# Replacements in an antibody Fv modelled against a DUF960 protein

The target is a DUF960 domain-containing protein from Clostridiaceae: MDRKMFSGNRYMTKGIQTFLRPDLQILLWDLIDGLDVEKDYLQVFKLEMKEEDLKLTHQQENPDYSVSYTVKVDHPSIHQEEKIFVIDDGDYATMMFASEY

The starting Fv and first reference, numbered sequentially along each chain: VH: QVQLVQSGAEVKKPGASVKVSCKASGYTFTKFDINWMRQAPGQGLEWMGWILPNYNKATYADKFQGRVTFTLDTSISTAYMELSRLRSDDTAVYYCARDSFRKHLHYANYWGQGTLVTVSS VL: DVVMTQSPLSLPVTLGQPASISCRSSQSLQQEGFAILLHWYLQKPGQSPQLLIYLVSKRASGVPDRFSGSGSGTDFTLKISRVEAEDVGVYYCMQEFNVLATFGQGTKLEIK

In silico complex, binder last:
């Protein structure tokens, strides 16, 4: 039996707090909380701008899980794509851009 | 080992500008923010803002908005703080600082040695 | 703007005795389920500041266990169980709620 993941306090890097829209921050945390499979310590989110929609892919390795969503946004992100990690380190879980890892 | 080495002391007249450099070593420069603080003689620490090198984007404390600019030269791992329209109450030691954790939580734990800027007539 | 208020501002202590420093924020730093971004720094005479305590209660690397932090909401405390000569300096609390940081005024600890 794996221990219960993402039960500790949450932290978001200054990069996430500054450059990721608050509604997307909330969404990513909600997707982790709503997982109906065992949670891996590493949650991966891929955000891609598709015309005026955002494609969001939520992935983990063990157990294997990959689900994509189309999210309607009122304006696109500046960048074409972003990759975000949420990592459970026991006492804390940290959301960060992959480039901060 | 992480090091932040700042430029030397400066003496300026009111109305001038000053540019303080902060050269980083011992880590991947683009992965961590740089904070800027100052400390007037006999006074406490005052946060001025931060810059995220990976995005070359700065956030400034309201008090300094419009007078301070943070810039970078990533090719030499160096951050700069420029303060314009100097006044005598800008006399202070200026510090750059980087956070302590690469993969987890980020807190200003590596500080430069400080740069004294004196503004006097 | 979050204002951080420390007390006392001057703290003379006898060697070997405990010390306690209070830090109060003008608004709560606490969100349910999220870490409280409240930290403590020590600036020893003639030195740059150094991190002592992060996230209210976690000791930075190399910080002796005689230092402890606690608190929630608007009220936070740094305690030194037995003051040593090397503890002399100015102690600052600092918050970074909503990416904008502020320091307390500082508490100067001296050996009397």
């Amino acid at each position: 039996m794996d221990r219960k993941m993402f039960s500790g306090n949450r932290y978001m890097t200054k990069g996430i707090q500054t450059f990721l829209r608050p509604d997307l921050q909330i969404l990513l945390w909600d997707l982790i909380d709503g997982l109906d499979v065992e949670k891996d310590y590493l949650q991966v989110f891929k955000l891609e701008m598709k015309e005026e929609d955002l494609k969001l892919t939520h992935q983990q390795e063990n157990p294997d899980y990959s689900v994509s969503y189309t999210v309607k946004v009122d304006h696109p992100s500046i960048h074409q794509e972003e990759k975000i990690f949420v990592i459970d380190d026991g006492d804390y879980a940290t959301m960060m851009f992959a480039s901060e890892y | 080992q992480v090091q932040l080495v700042q430029s030397g002391a400066e003496v300026k007249k009111p109305g001038a500008s000053v540019k303080v450099s902060c050269k980083a070593s011992g880590y991947t420069f683009t992965k961590f923010d740089i904070n800027w603080m100052r400390q007037a003689p006999g006074q406490g620490l005052e946060w001025m803002g931060w810059i995220l090198p990976n995005y070359n984007k700065a956030t400034y404390a309201d008090k300094f908005q419009g007078r301070v600019t943070f810039t970078l030269d990533t090719s030499i791992s160096t951050a700069y703080m420029e303060l314009s329209r100097l006044r005598s109450d800008d006399t202070a030691v200026y510090y750059c600082a980087r956070d302590s954790f690469r993969k987890h939580l980020h807190y200003a734990n590596y500080w430069g040695q400080g740069t004294l800027v004196t503004v006097s007539s | 703007d979050v204002v951080m208020t420390q007390s006392p501002l001057s703290l003379p202590v006898t060697l070997g005795q405990p010390a306690s420093i209070s830090c109060r924020s003008s608004q709560s730093l606490q969100q349910e389920g999220f870490a409280i971004l409240l930290h403590w720094y020590l600036q020893k005479p003639g030195q740059s500041p150094q991190l002592l305590i992060y996230l209210v209660s976690k000791r930075a690397s190399g910080v002796p266990d005689r230092f402890s932090g606690s608190g929630s909401g608007t009220d936070f405390t740094l305690k030194i169980s037995r003051v040593e000569a090397e503890d002399v300096g100015v102690y600052y609390c600092m918050q970074e709620f909503n990416v904008l940081a502020t320091f307390g005024q500082g508490t100067k600890l001296e050996i009397k």

All structures and effects on binding are computational predictions, not measurements.

(1) Light V99L lengthens a CDR-L3 valine that rests against Q17 in a target helix. The replacement is expected to improve binding, and the mutant becomes the reference. Leucine keeps that contact and also reaches target K14, although light K58 stops packing against target Y92. The longer nonpolar side chain probably covers the helix more fully.

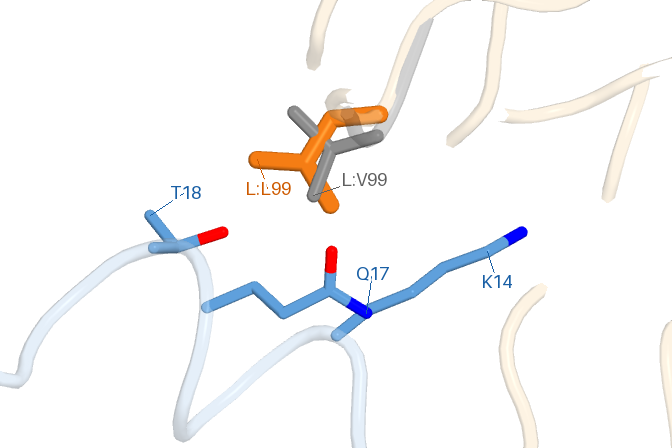
Light V99L near target K14, Q17 and T18, with the old side chain gray, the new one orange and target residues blue. These views use one predicted model apiece and draw its polar contacts as dashes; the text goes by what most predictions agree on, which may be fewer bonds.

(2) Heavy K57W + light F34D replaces a CDR-H2 lysine lying against target T18 and F19, and a CDR-L1 phenylalanine touching target R10, M12 and W29. Predicted target engagement is greatly reduced relative to the reference. No reliable bound arrangement emerges. Tryptophan may crowd the helix, or aspartate may suit a largely nonpolar patch poorly.

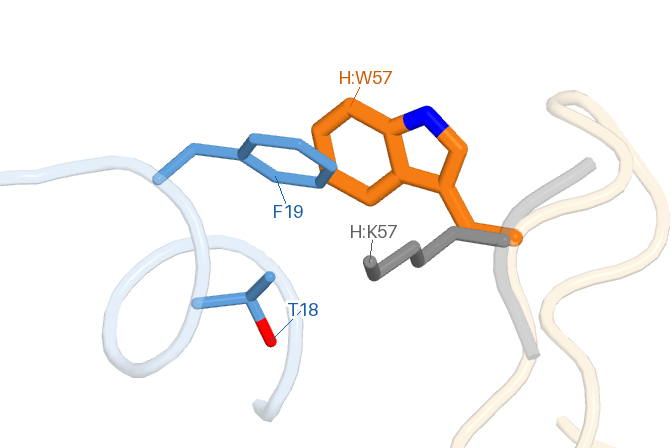
Heavy K57W, overlaid on the reference pose, near target T18 and F19.

(3) Heavy W50E puts an acid in place of the CDR-H2 tryptophan that lies against target K14. Compared with the reference, the mutant shows a large loss of predicted affinity. It cannot be placed on the target with confidence. An opposite charge apparently cannot substitute for a broad ring against the lysine.

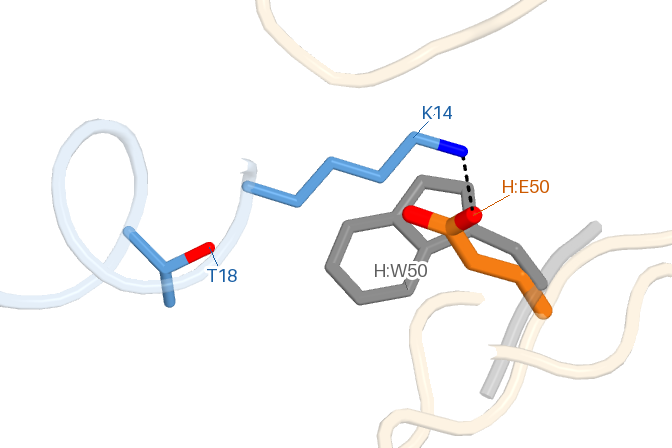
Heavy W50E beside target K14 and T18.

(4) Light G33N adds a side chain where CDR-L1 forms a backbone-to-backbone hydrogen bond with target R10. Modelled affinity stays about level, and the reference is kept. The bond persists and asparagine leans on R10, while heavy K31 and Y55 gain packing against target E100 and F97, respectively. The backbone interaction probably matters more here than the side chain.

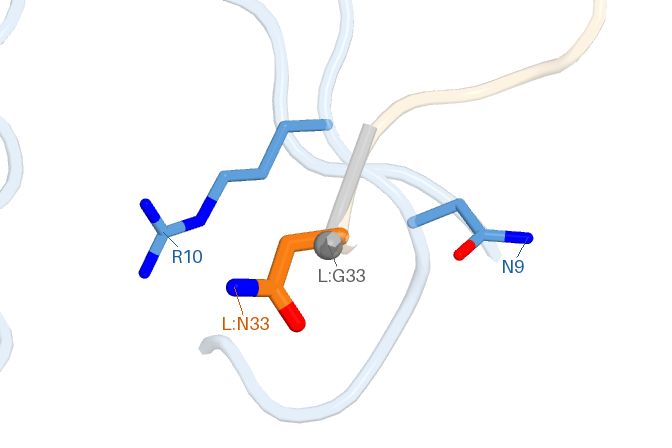
Light G33N beside target N9 and R10.

(5) Heavy K57G removes the side chain that contacts target T18 and F19. It is expected to leave binding much as it is, and is not retained. Glycine only grazes F19, but heavy L52 now packs there and heavy Y55 meets target F97, perhaps compensating. With this lysine apparently dispensable, mutant 2 more likely suffers from the added tryptophan or from light F34D.

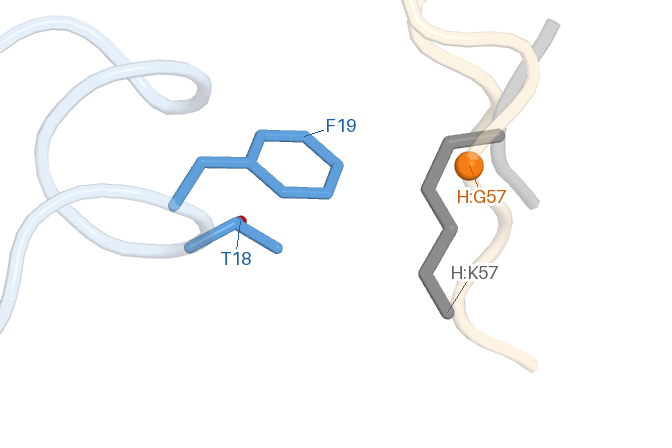
Heavy K57G beside target T18 and F19.

(6) Heavy F101P + R102K alters CDR-H3, where F101 contacts target Y11 and Y92 and the R102 backbone hydrogen-bonds to that same Y92. Computed engagement is far below that of the reference. The binding pose becomes uncertain. Proline removes an aromatic ring and may distort the loop, although a cost from the milder lysine replacement cannot be excluded.

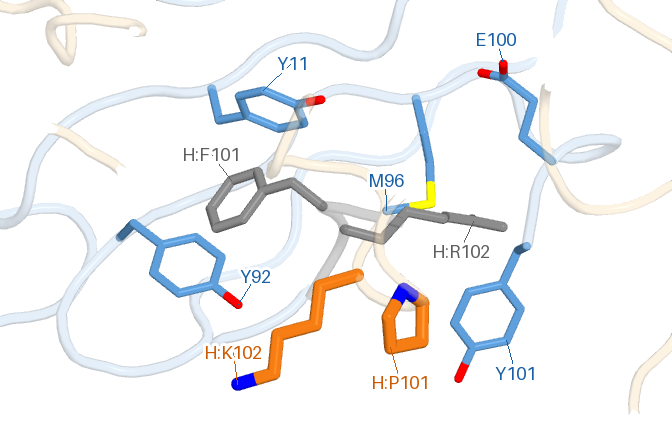
Heavy F101P + R102K, overlaid on the reference pose, near target Y11, Y92, M96, E100 and Y101.

(7) Heavy L52S + R102P changes the same arginine along with a CDR-H2 leucine that skims target K14, G15 and F19. Against the reference, this mutant shows a steep loss of predicted affinity. No dependable complex is obtained. Proline restricts the backbone and lacks an amide hydrogen, which could disrupt CDR-H3, while serine gives up nonpolar surface. Their effects cannot be separated.

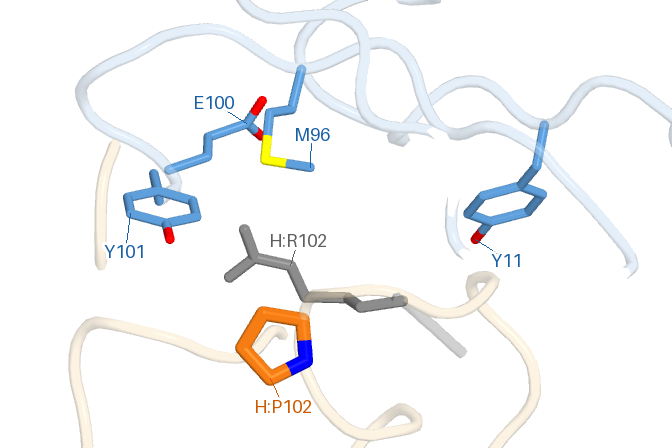
Heavy R102P, overlaid on the reference pose, near target Y11, M96, E100 and Y101.

(8) Heavy H106E + light L55W changes residues in CDR-H3 and CDR-L2, neither in consistent contact with the target. Predicted affinity rises, and both replacements enter the reference. Tryptophan reaches target Y11 and Y92, whereas glutamate makes no lasting contact. Heavy Y55 trades a hydrogen bond to target S99 for packing against target F97. The added aromatic contact is a plausible cause, but neither replacement is tested alone.

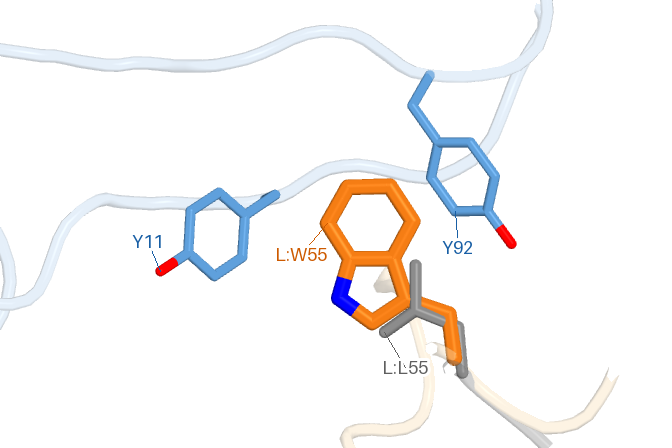
Light L55W beside target Y11 and Y92.

(9) Heavy D33S removes a CDR-H1 aspartate that touches target K14 and forms a salt bridge with it. Binding is expected to remain about the same, so the reference stands. Serine hardly reaches the lysine. Light E96 still pairs with that charge, which may make the aspartate expendable.

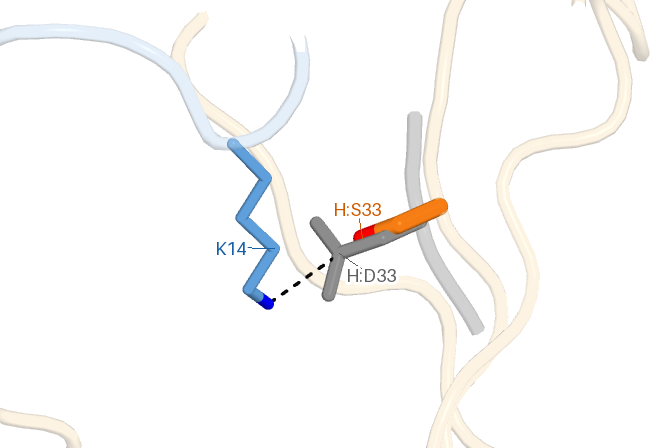
Heavy D33S beside target K14.

(10) Heavy K103P replaces a CDR-H3 lysine that rests against target D89. Modelled engagement improves, making this mutant the reference. Proline keeps that contact and adds target strand residues I87, T94 and M96, although heavy Y55 leaves target F97. The compact ring probably fits this mostly nonpolar surface and may also steady the loop.

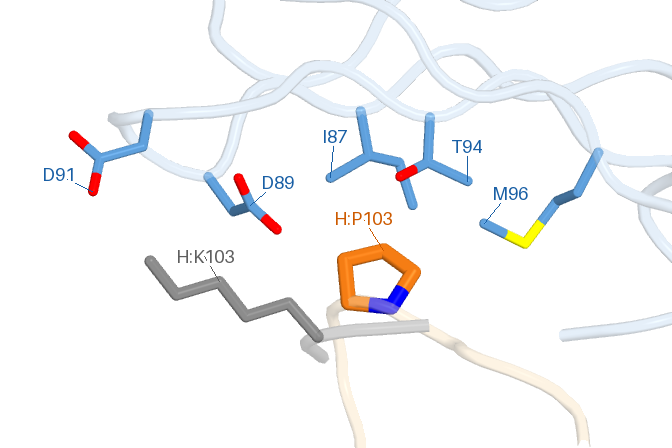
Heavy K103P among target I87, D89, D91, T94 and M96.

(11) Heavy D99Y exchanges a CDR-H3 aspartate in marginal contact with target K14. The mutant shows essentially no change in predicted affinity and is not carried forward. Tyrosine also only brushes the lysine, suggesting that neither side chain contributes much directly.

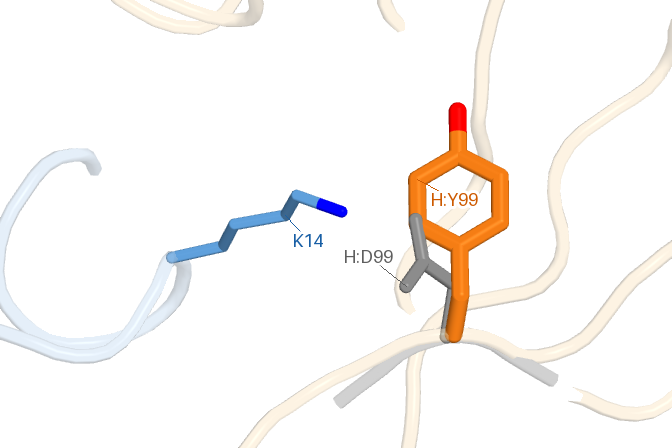
Heavy D99Y beside target K14.

(12) Heavy L52D + D99L replaces that same aspartate and the leucine that now sits against target K14 and F19. Computed affinity falls relative to the reference. Heavy D52 still touches F19 but lies near the like charge of target E100, and heavy L99 has no stable contact. Light E96 loses its salt bridge to target K14. Repulsion and the lost pairing may outweigh new contacts elsewhere with target E82 and T18, though neither replacement is isolated.

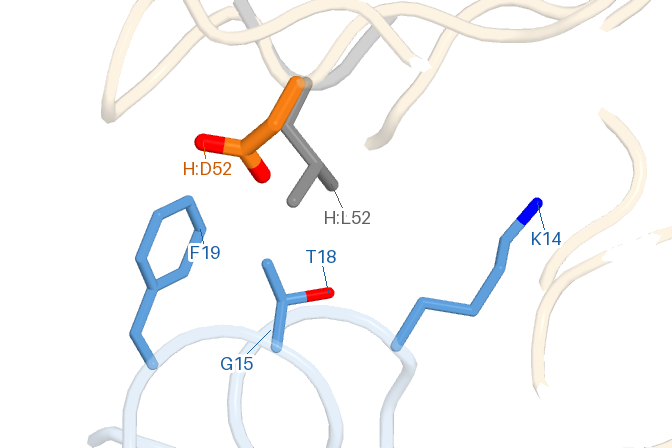
Heavy L52D near target K14, G15, T18 and F19.

(13) Heavy D33S + N35R changes the aspartate paired with target K14 and a CDR-H1 asparagine just within reach of that lysine. The pair is expected to weaken binding severely, and the reference is kept. The salt bridge disappears, arginine brings a positive charge close to K14, and CDR-H3 contacts rearrange. Since D33S alone is tolerated in mutant 9, repulsion or crowding from arginine is the likelier cause.

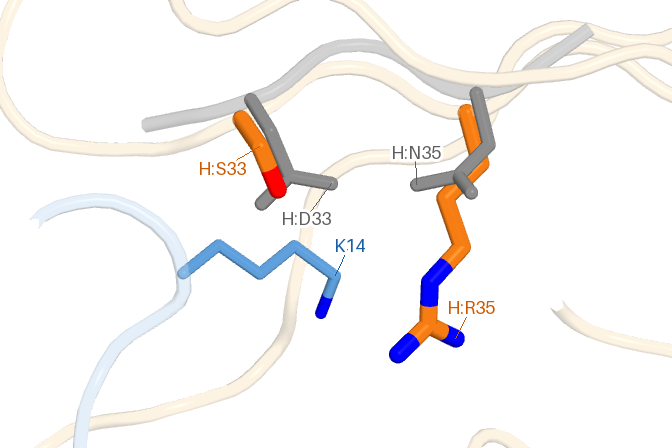
Heavy D33S + N35R beside target K14.

(14) Heavy W50Q substitutes a neutral amide for the ring lying against target K14. Predicted engagement is reduced relative to the reference. Glutamine touches the lysine and even hydrogen-bonds to it, while light A35 loses contact with target Y92. Together with W50E, this suggests that aromatic surface is worth more here than a polar partner.

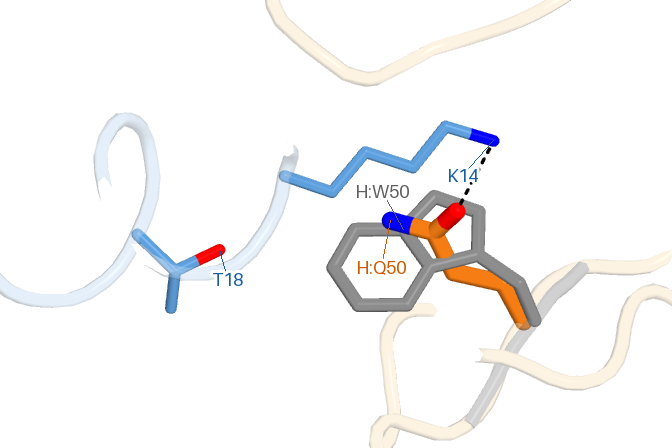
Heavy W50Q beside target K14 and T18.

(15) Light F34G removes the ring that covers target strand residues R10 and M12. Modelled affinity falls sharply relative to the reference. Glycine makes only glancing contact with target N9 and R10. Light A35 also loses its packing against target Y92, as does heavy H104 against target Y101. The ring probably anchors CDR-L1, which would also fit the result of mutant 2.

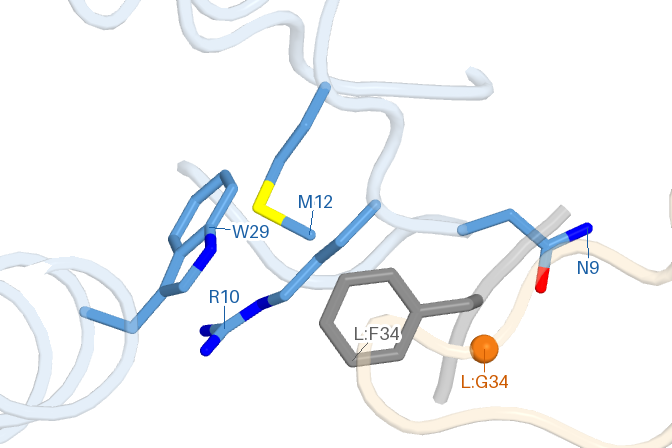
Light F34G near target N9, R10, M12 and W29.

The best design is mutant 10, which carries heavy K103P + H106E and light L55W + V99L. Its interface is modelled with confidence, and it is predicted to bind far better than the starting Fv.

Its sequence: VH: QVQLVQSGAEVKKPGASVKVSCKASGYTFTKFDINWMRQAPGQGLEWMGWILPNYNKATYADKFQGRVTFTLDTSISTAYMELSRLRSDDTAVYYCARDSFRPHLEYANYWGQGTLVTVSS VL: DVVMTQSPLSLPVTLGQPASISCRSSQSLQQEGFAILLHWYLQKPGQSPQLLIYWVSKRASGVPDRFSGSGSGTDFTLKISRVEAEDVGVYYCMQEFNLLATFGQGTKLEIK

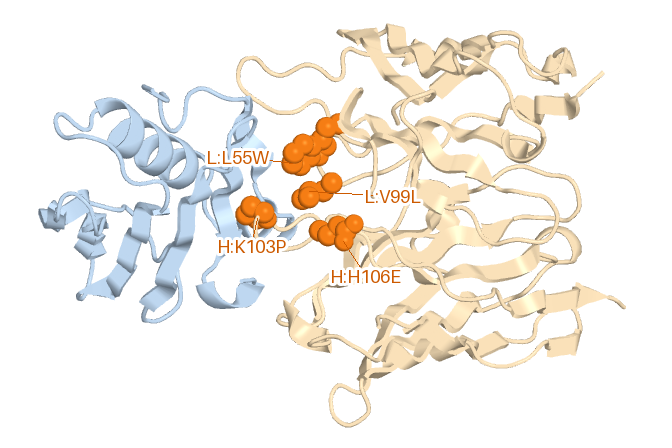
The final complex, with the target pale blue, the binder pale orange and side chains that differ from the start as orange spheres.

The predictions favor aromatic and nonpolar packing on this target. Heavy W50 against target K14 and light F34 against target R10 and M12 are the clearest anchors. Leucine suits light 99, beside target K14 and Q17, and proline suits heavy 103, over target I87, T94 and M96. Aromatic rings at light 55 and heavy 101 also appear suited to the surface around target Y11, though that evidence comes from paired replacements. Polar support comes from light G33 and A35, whose backbones bond to target R10, and from light E96 and K58, which pair with target K14 and D91, respectively.

Heavy 33, 57 and 99 and light 33 each tolerate the single replacement tried, without predicted gain. The predictions disfavor small or polar residues at the two anchors. With less certainty, they also argue against positive charge at heavy 35 near target K14, an acid at heavy 52 near target E100, and proline at heavy 101 or 102.